# Shaping a minibinder for acyl carrier protein

The starting design is a 73-residue helical minibinder against bacterial acyl carrier protein, which carries growing chains during fatty acid synthesis.

Target: MMTAVEDRIYRVVSDIMGVPVGEINDESSPDTIAAWESLSHISLVLGLEAEFGISLDPEDVLEMLSVGLIKTILSEKVAA

Starting design: KKRKKIIKFYILILIFLIIRYLLKNGNGESDEELLRDLVEADAQISDYLENHDDDDAIEFGVEIAIRIVRRRR

Here is the predicted structure of the unmutated complex.
């Protein structure tokens, strides 16, 4: 089941990494998506901050190691 | 080598975080300028790792970040 927050995360990841949104799941990571590397990761962080109007702490950024982890972190930030 | 790819990944993220922290409260740089500086930093770190052990890579990354911040003051 996908929330509106999760759907928006998937779209941002899709846009930044250049992969179809249907190929993205909780296991998607720099290890599974070839375009996901250091520069694109930073672009993703900035894109997510802009999408949700938030600022991610250094601890959050360092723990954004997969889409599943990103969903958890952003769900907490957006809900708060 | 996969180890060096991972090291570069985290060092560039560290540089990003340092720059944002030190420039956040002033006439900092736009996201576009930040990404340009990071593309340059990425190239420098890649070159460093081709020629050096990863033991000093974090210090090299920190020096890059500080240089960028001082340039933007």
């Amino acid at each position: 089941m996908m929330t509106a927050v999760e759907d928006r995360i998937y779209r941002v990841v899709s846009d930044i990494m250049g992969v179809p949104v249907g190929e993205i799941n909780d296991e998607s990571s720099p290890d599974t998506i070839a375009a996901w590397e250091s520069l694109s990761h930073i672009s993703l962080v900035l894109g997510l901050e802009a999408e949700f109007g938030i600022s991610l702490d250094p601890e959050d950024v360092l723990e954004m190691l997969s889409v599943g982890l990103i969903k958890t972190i952003l769900s907490e930030k957006v809900a708060a | 080598k996969k180890r060096k790819k991972i090291i570069k990944f985290y060092i560039l993220i560290l540089i990003f975080l340092i720059i944002r922290y030190l420039l956040k409260n002033g006439n900092g740089e736009s996201d576009e300028e930040l990404l340009r500086d990071l593309v340059e930093a990425d190239a420098q770190i890649s070159d460093y790792l081709e020629n050096h052990d990863d033991d000093d890579a974090i210090e090299f990354g920190v020096e890059i970040a500080i240089r960028i911040v001082r340039r933007r003051r």

The binder's first helix lays Phe9, Leu12, Ile13 and Phe16 along the target helix running through Ser38, His41, Ile42 and Leu46. Binder Leu17 reaches target Pro58, Val61 and Leu62, while the second helix covers target Leu39, Ile42 and Leu46. All structures and outcomes here are predictions from a modelled interface, not measurements.

Swaps always name binder residues, and each variant is built on and compared with the best design so far.

## Along the target's Ser38 helix

What does Leu12→Val do? The leucine rests against target Ser38, Leu39 and Ile42.

Prediction: The variant comes out ahead, and Val12 is kept. It touches only Ser38, and binder Asp42 now lies near the like-charged target Glu37. These contacts do not explain the gain, though a compact side chain may fit more easily.

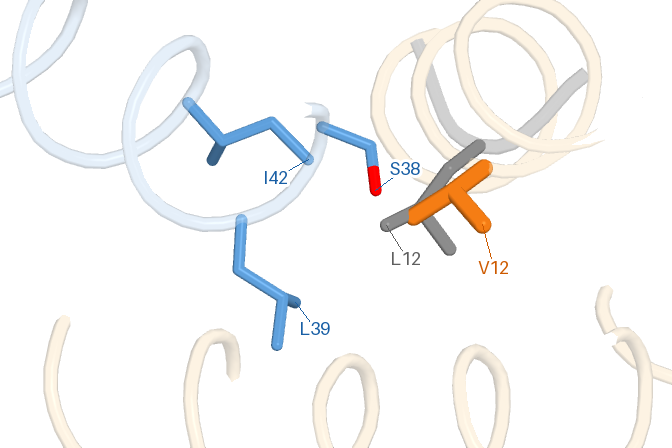
Leu12→Val beside target Ser38, Leu39 and Ile42, with the old side chain gray, the new one orange and target residues blue. Here and below, any dashes link polar atoms that lie close in one sampled model; the text goes by what most predictions agree on, which may be fewer bonds.

What about Phe9→His, Ile13→Tyr and Asp31→Glu together? Phe9 touches target Pro30, Glu37, Ser38 and His41, Ile13 meets His41, and Asp31 meets Leu46.

Prediction: The modelled interface deteriorates sharply, leaving no reliable placement for the binder. Added polarity or bulk may disrupt the fit, but no single swap can be blamed.

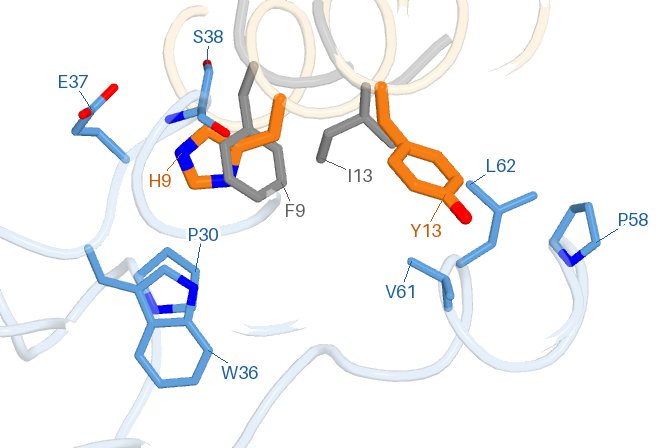
Phe9→His and Ile13→Tyr near target Pro30, Glu37, Ser38 and Val61.

How do Val12→Ser, Leu35→Val and Val39→Lys fare? The old residues touch target Ser38, Leu46 and Leu39, respectively.

Prediction: This variant falls behind. Ser12 and Val35 only graze the target, while Lys39 holds on to Leu39 and binder Lys8 gains a hydrogen bond to Ser38. Thinner nonpolar packing probably outweighs that bond.

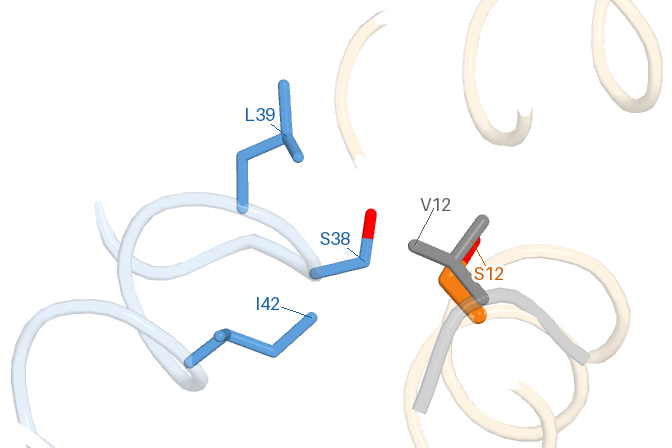
Val12→Ser beside target Ser38, Leu39 and Ile42.

## Around the target's Glu49 and Glu37

What follows from Arg20→Leu? The arginine forms a salt bridge with target Glu49.

Prediction: The modelled interaction gets much weaker. Leu20 finds no lasting contact, and a short, uncharged side chain presumably cannot replace that pairing.

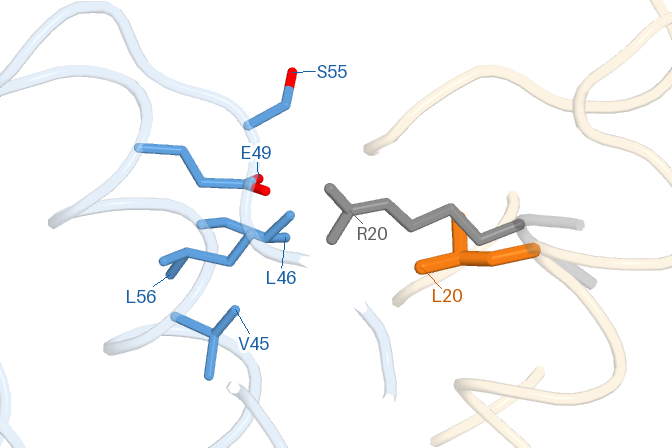
Arg20→Leu near target Val45, Leu46 and Glu49.

What happens with Lys5→Arg, Asp31→Asn and Asp42→Glu? Lys5 has no regular partner, and Asp31 touches target Leu46. Asp42 hydrogen-bonds to target Ser38, lies against Leu39 and sits close to Glu37.

Prediction: The modelled interface improves, and all three swaps carry forward. Arg5 stays free, Asn31 keeps Leu46, and binder Phe16 picks up target Val61. Glu42 retains Leu39 but loses both the hydrogen bond and the close approach to Glu37. Less repulsion against this acidic target may contribute.

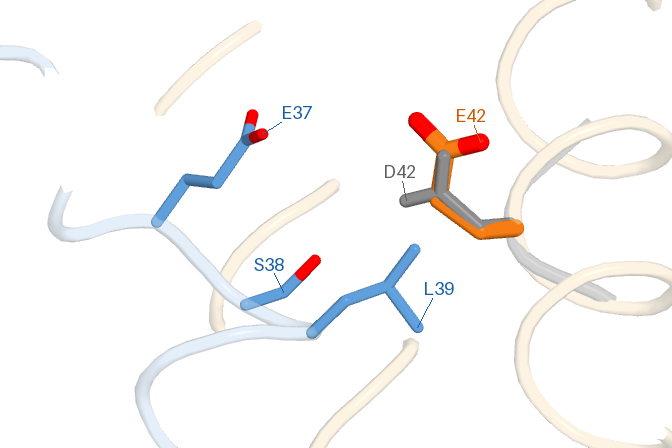
Asp42→Glu beside target Glu37, Ser38 and Leu39.

## The rim and the nonpolar patch

Do Lys24→Arg, Gly28→His and Val39→Ala change the picture? The first two positions lie in a loop without sustained target contact, while Val39 leans on target Leu39.

Prediction: The variant comes out ahead and becomes the best design so far. The loop residues remain unengaged and Ala39 merely brushes Leu39, so the contacts offer no clear reason.

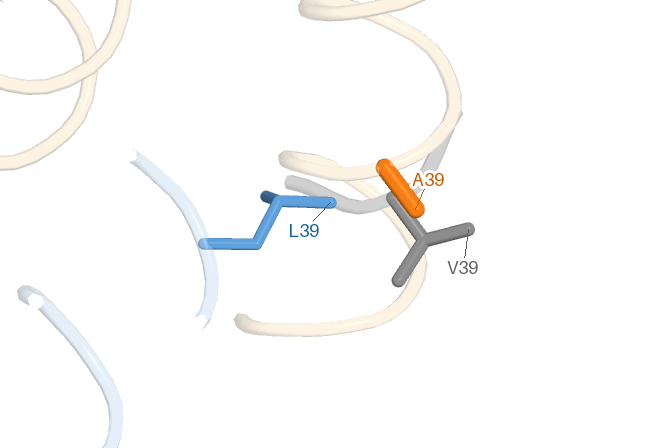
Val39→Ala next to target Leu39.

What does Tyr10→Phe do? The tyrosine skims target Leu62 and Leu65.

Prediction: The modelled interaction is essentially unchanged, and Tyr10 stays. Phe10 settles more firmly against both leucines, as suits a ring without a hydroxyl, yet brings no evident benefit.

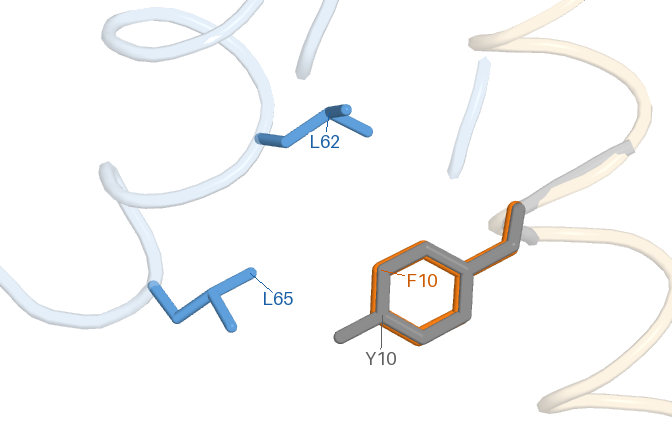
Tyr10→Phe beside target Leu62 and Leu65.

How about Phe16→His, Asn31→Ala and Ala39→Gly? Phe16 covers target Ile42, Val45 and Leu46, Asn31 touches Leu46, and Ala39 brushes Leu39.

Prediction: This combination lands far behind. His16 keeps only Ile42, and Ala31 and Gly39 make glancing contact, although binder Tyr10 gains target Leu65. A polar ring probably suits this greasy patch poorly, and glycine may also loosen the second helix.

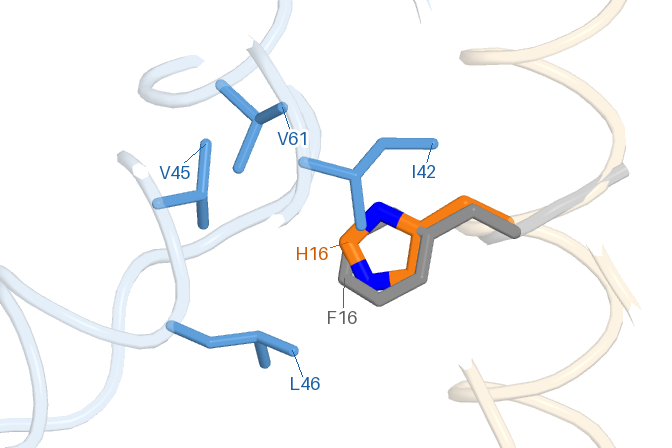
Phe16→His among target Ile42, Val45, Leu46 and Val61.

## Across the binder's first helix

What do Tyr10→Phe, Arg20→Lys and Glu42→Met do together? Tyr10 lightly touches target Leu62 and Leu65, Arg20 pairs with Glu49, and Glu42 rests on Leu39.

Prediction: The modelled interaction weakens greatly. Phe10 meets Leu65, Lys20 still bridges to Glu49 and Met42 keeps Leu39, so the contacts hardly explain it. Since Phe10 alone was neutral, suspicion falls on the other swaps. Lysine may not match the bonding geometry of arginine's flat guanidinium group.

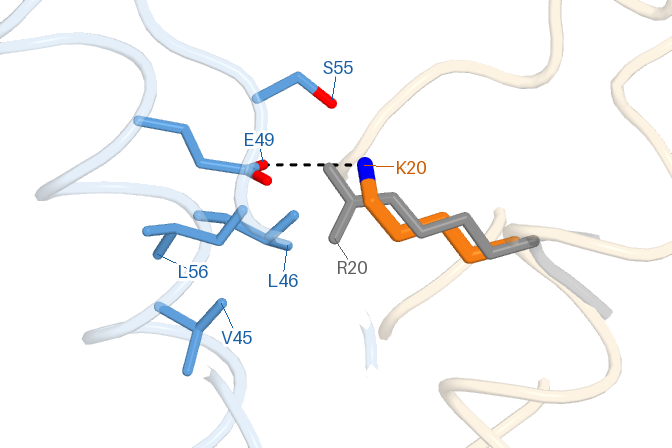
Arg20→Lys near target Leu46 and Glu49.

And Phe9→Tyr, Tyr10→Phe and Arg20→Tyr? Phe9 sits against target Pro30, Glu37, Ser38 and His41, Tyr10 skims Leu62 and Leu65, and Arg20 bridges to Glu49.

Prediction: The modelled interface deteriorates badly. Tyr9 keeps its neighbours and adds a hydrogen bond to His41, while Phe10 drifts off the target. Tyr20 touches Leu46 and hydrogen-bonds to Glu49, and binder Tyr21 reaches Pro58. The new contacts may not make up for the lost charge pair.

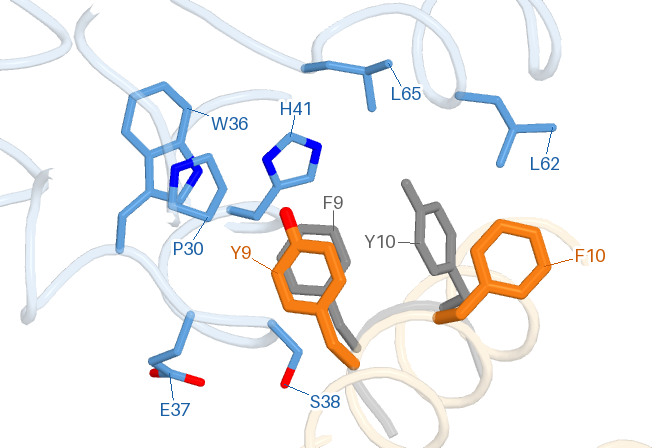
Phe9→Tyr and Tyr10→Phe near target Ser38, His41, Leu62 and Leu65.

## The binder's outer surface and contact face

What comes of Glu29→Ile, Glu59→Val and Arg73→Gln? None of these positions is in steady touch with the target.

Prediction: The modelled interaction gets stronger, and all three are kept. The new residues also stay clear, but binder Ile13 now reaches target Ile42. A subtle shift in fit or the reduced negative charge could be responsible.

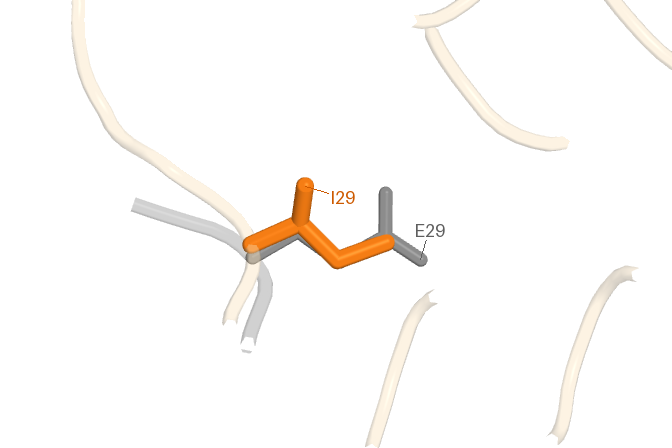
Glu29→Ile, with no target residue near enough to draw.

How do Ile13→Val, Asn31→Asp and Glu42→Asp fare? Ile13 lies against target His41 and Ile42, Asn31 against Leu46, and Glu42 against Leu39.

Prediction: The variant comes out behind. Val13 only grazes His41, Ile42, Val61 and Leu62, while Asp31 keeps Leu46. Asp42 holds Leu39 and regains the Ser38 hydrogen bond, but again approaches Glu37. Looser packing and renewed repulsion are both plausible causes.

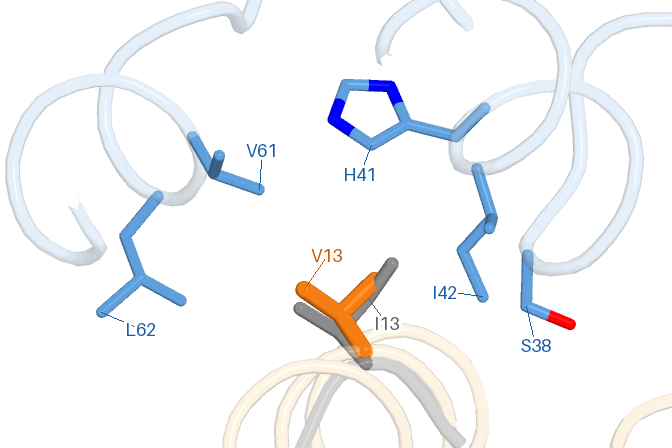
Ile13→Val among target His41, Ile42, Val61 and Leu62.

What about Lys2→Arg, Asn27→Gly and Glu50→Asp? None has a consistent target partner.

Prediction: The modelled interface holds level, and the swaps are dropped. The replacements also stay off the target and leave the charge unchanged, which may explain the tie.

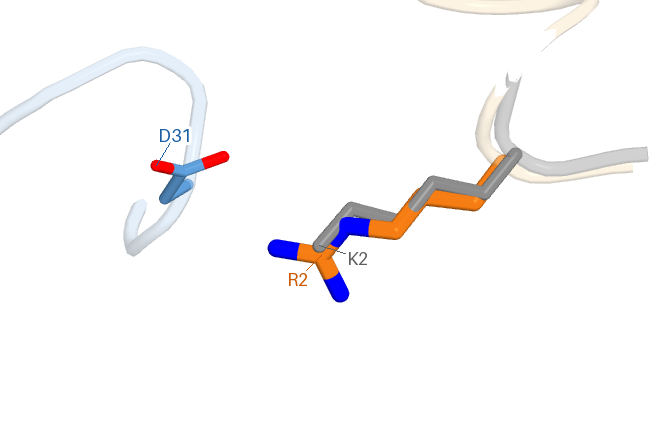
Lys2→Arg near target Asp31.

What does Arg20→Leu do in the present design? Arg20 still pairs with target Glu49.

Prediction: Again the variant trails by a wide margin. Leu20 has no stable partner, and binder Tyr10 loses target Leu62, suggesting that the arginine helps seat the whole helix.

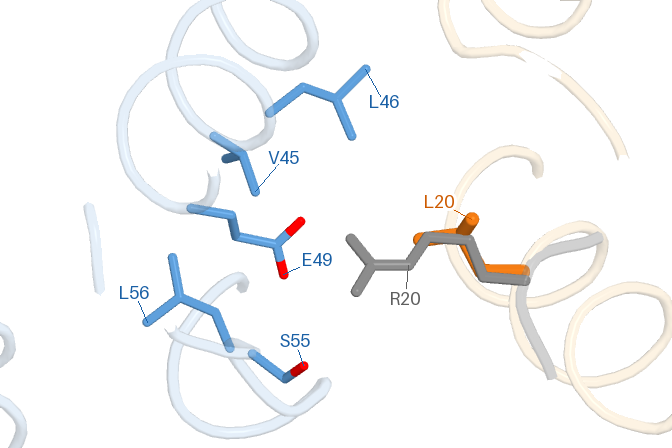
Arg20→Leu near target Val45, Leu46 and Glu49.

What is the effect of Asp53→Ser? This loop aspartate makes no lasting target contact.

Prediction: The two designs come out about even, so Asp53 remains. Ser53 is equally detached, and removing a negative charge evidently does not help everywhere.

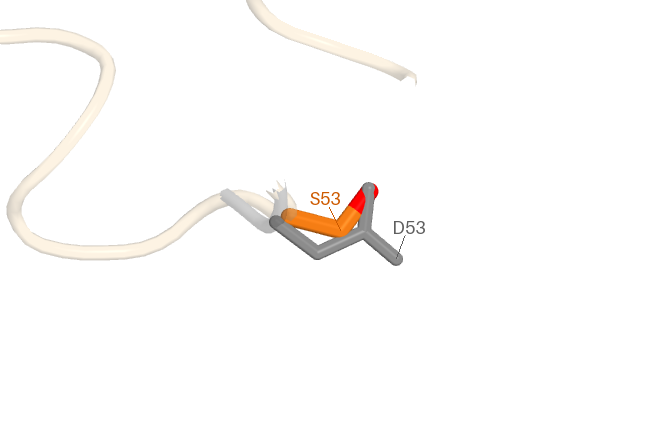
Asp53→Ser, with no target residue close enough to show.

What follows from Phe9→Thr? The ring lies across target Glu37, Ser38 and His41.

Prediction: The modelled interaction gets weaker. Thr9 touches only Ser38, binder Tyr10 loses target Leu62, and binder Glu42 comes close to target Glu37. Threonine is probably too small to cover the ring's footprint.

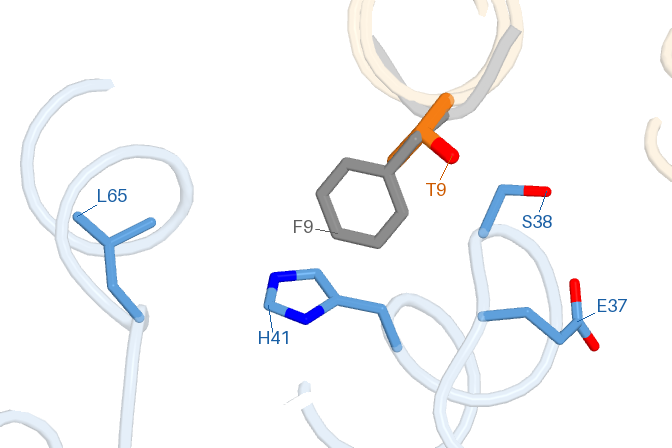
Phe9→Thr beside target Glu37, Ser38 and His41.

## What this target wants

The best design overall is the variant that added Ile29, Val59 and Gln73, retaining Arg5, Val12, Arg24, His28, Asn31, Ala39 and Glu42. It comes out far ahead of the start in the prediction, with a confidently modelled interface.

Final design: KKRKRIIKFYIVILIFLIIRYLLRNGNHISNEELLRDLAEAEAQISDYLENHDDDDAIVFGVEIAIRIVRRRQ

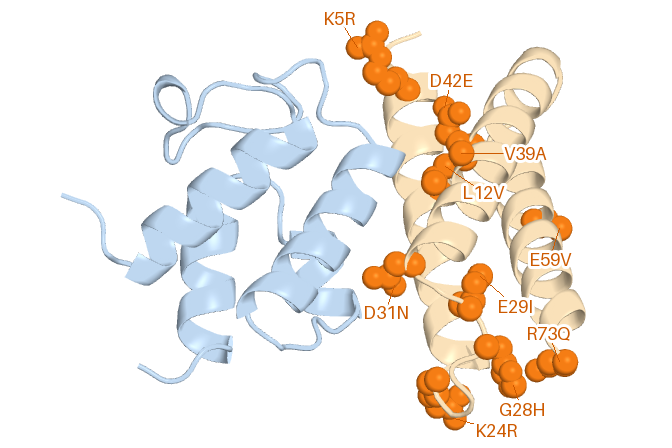
The final complex, with the target pale blue, the binder pale orange and side chains that differ from the start as orange spheres.

The predictions favor arginine at binder position 20, facing target Glu49, and phenylalanine at position 9, over target Glu37, Ser38 and His41. Compact Val12 is preferred to leucine beside target Ser38. The favored design covers target Ile42, Val45 and Leu46 with nonpolar Ile13, Phe16, Leu35 and Leu38, and sets Leu17 against target Pro58, Val61 and Leu62, although none of these was changed alone. Position 10 accepts tyrosine or phenylalanine.

On evidence from combined swaps, the predictions also lean toward neutral Asn31 by target Leu46 and Glu42 by target Leu39. They argue against replacing Arg20, shrinking Phe9, making the central packing residues smaller or more polar, and crowding target Glu37 with negative charge.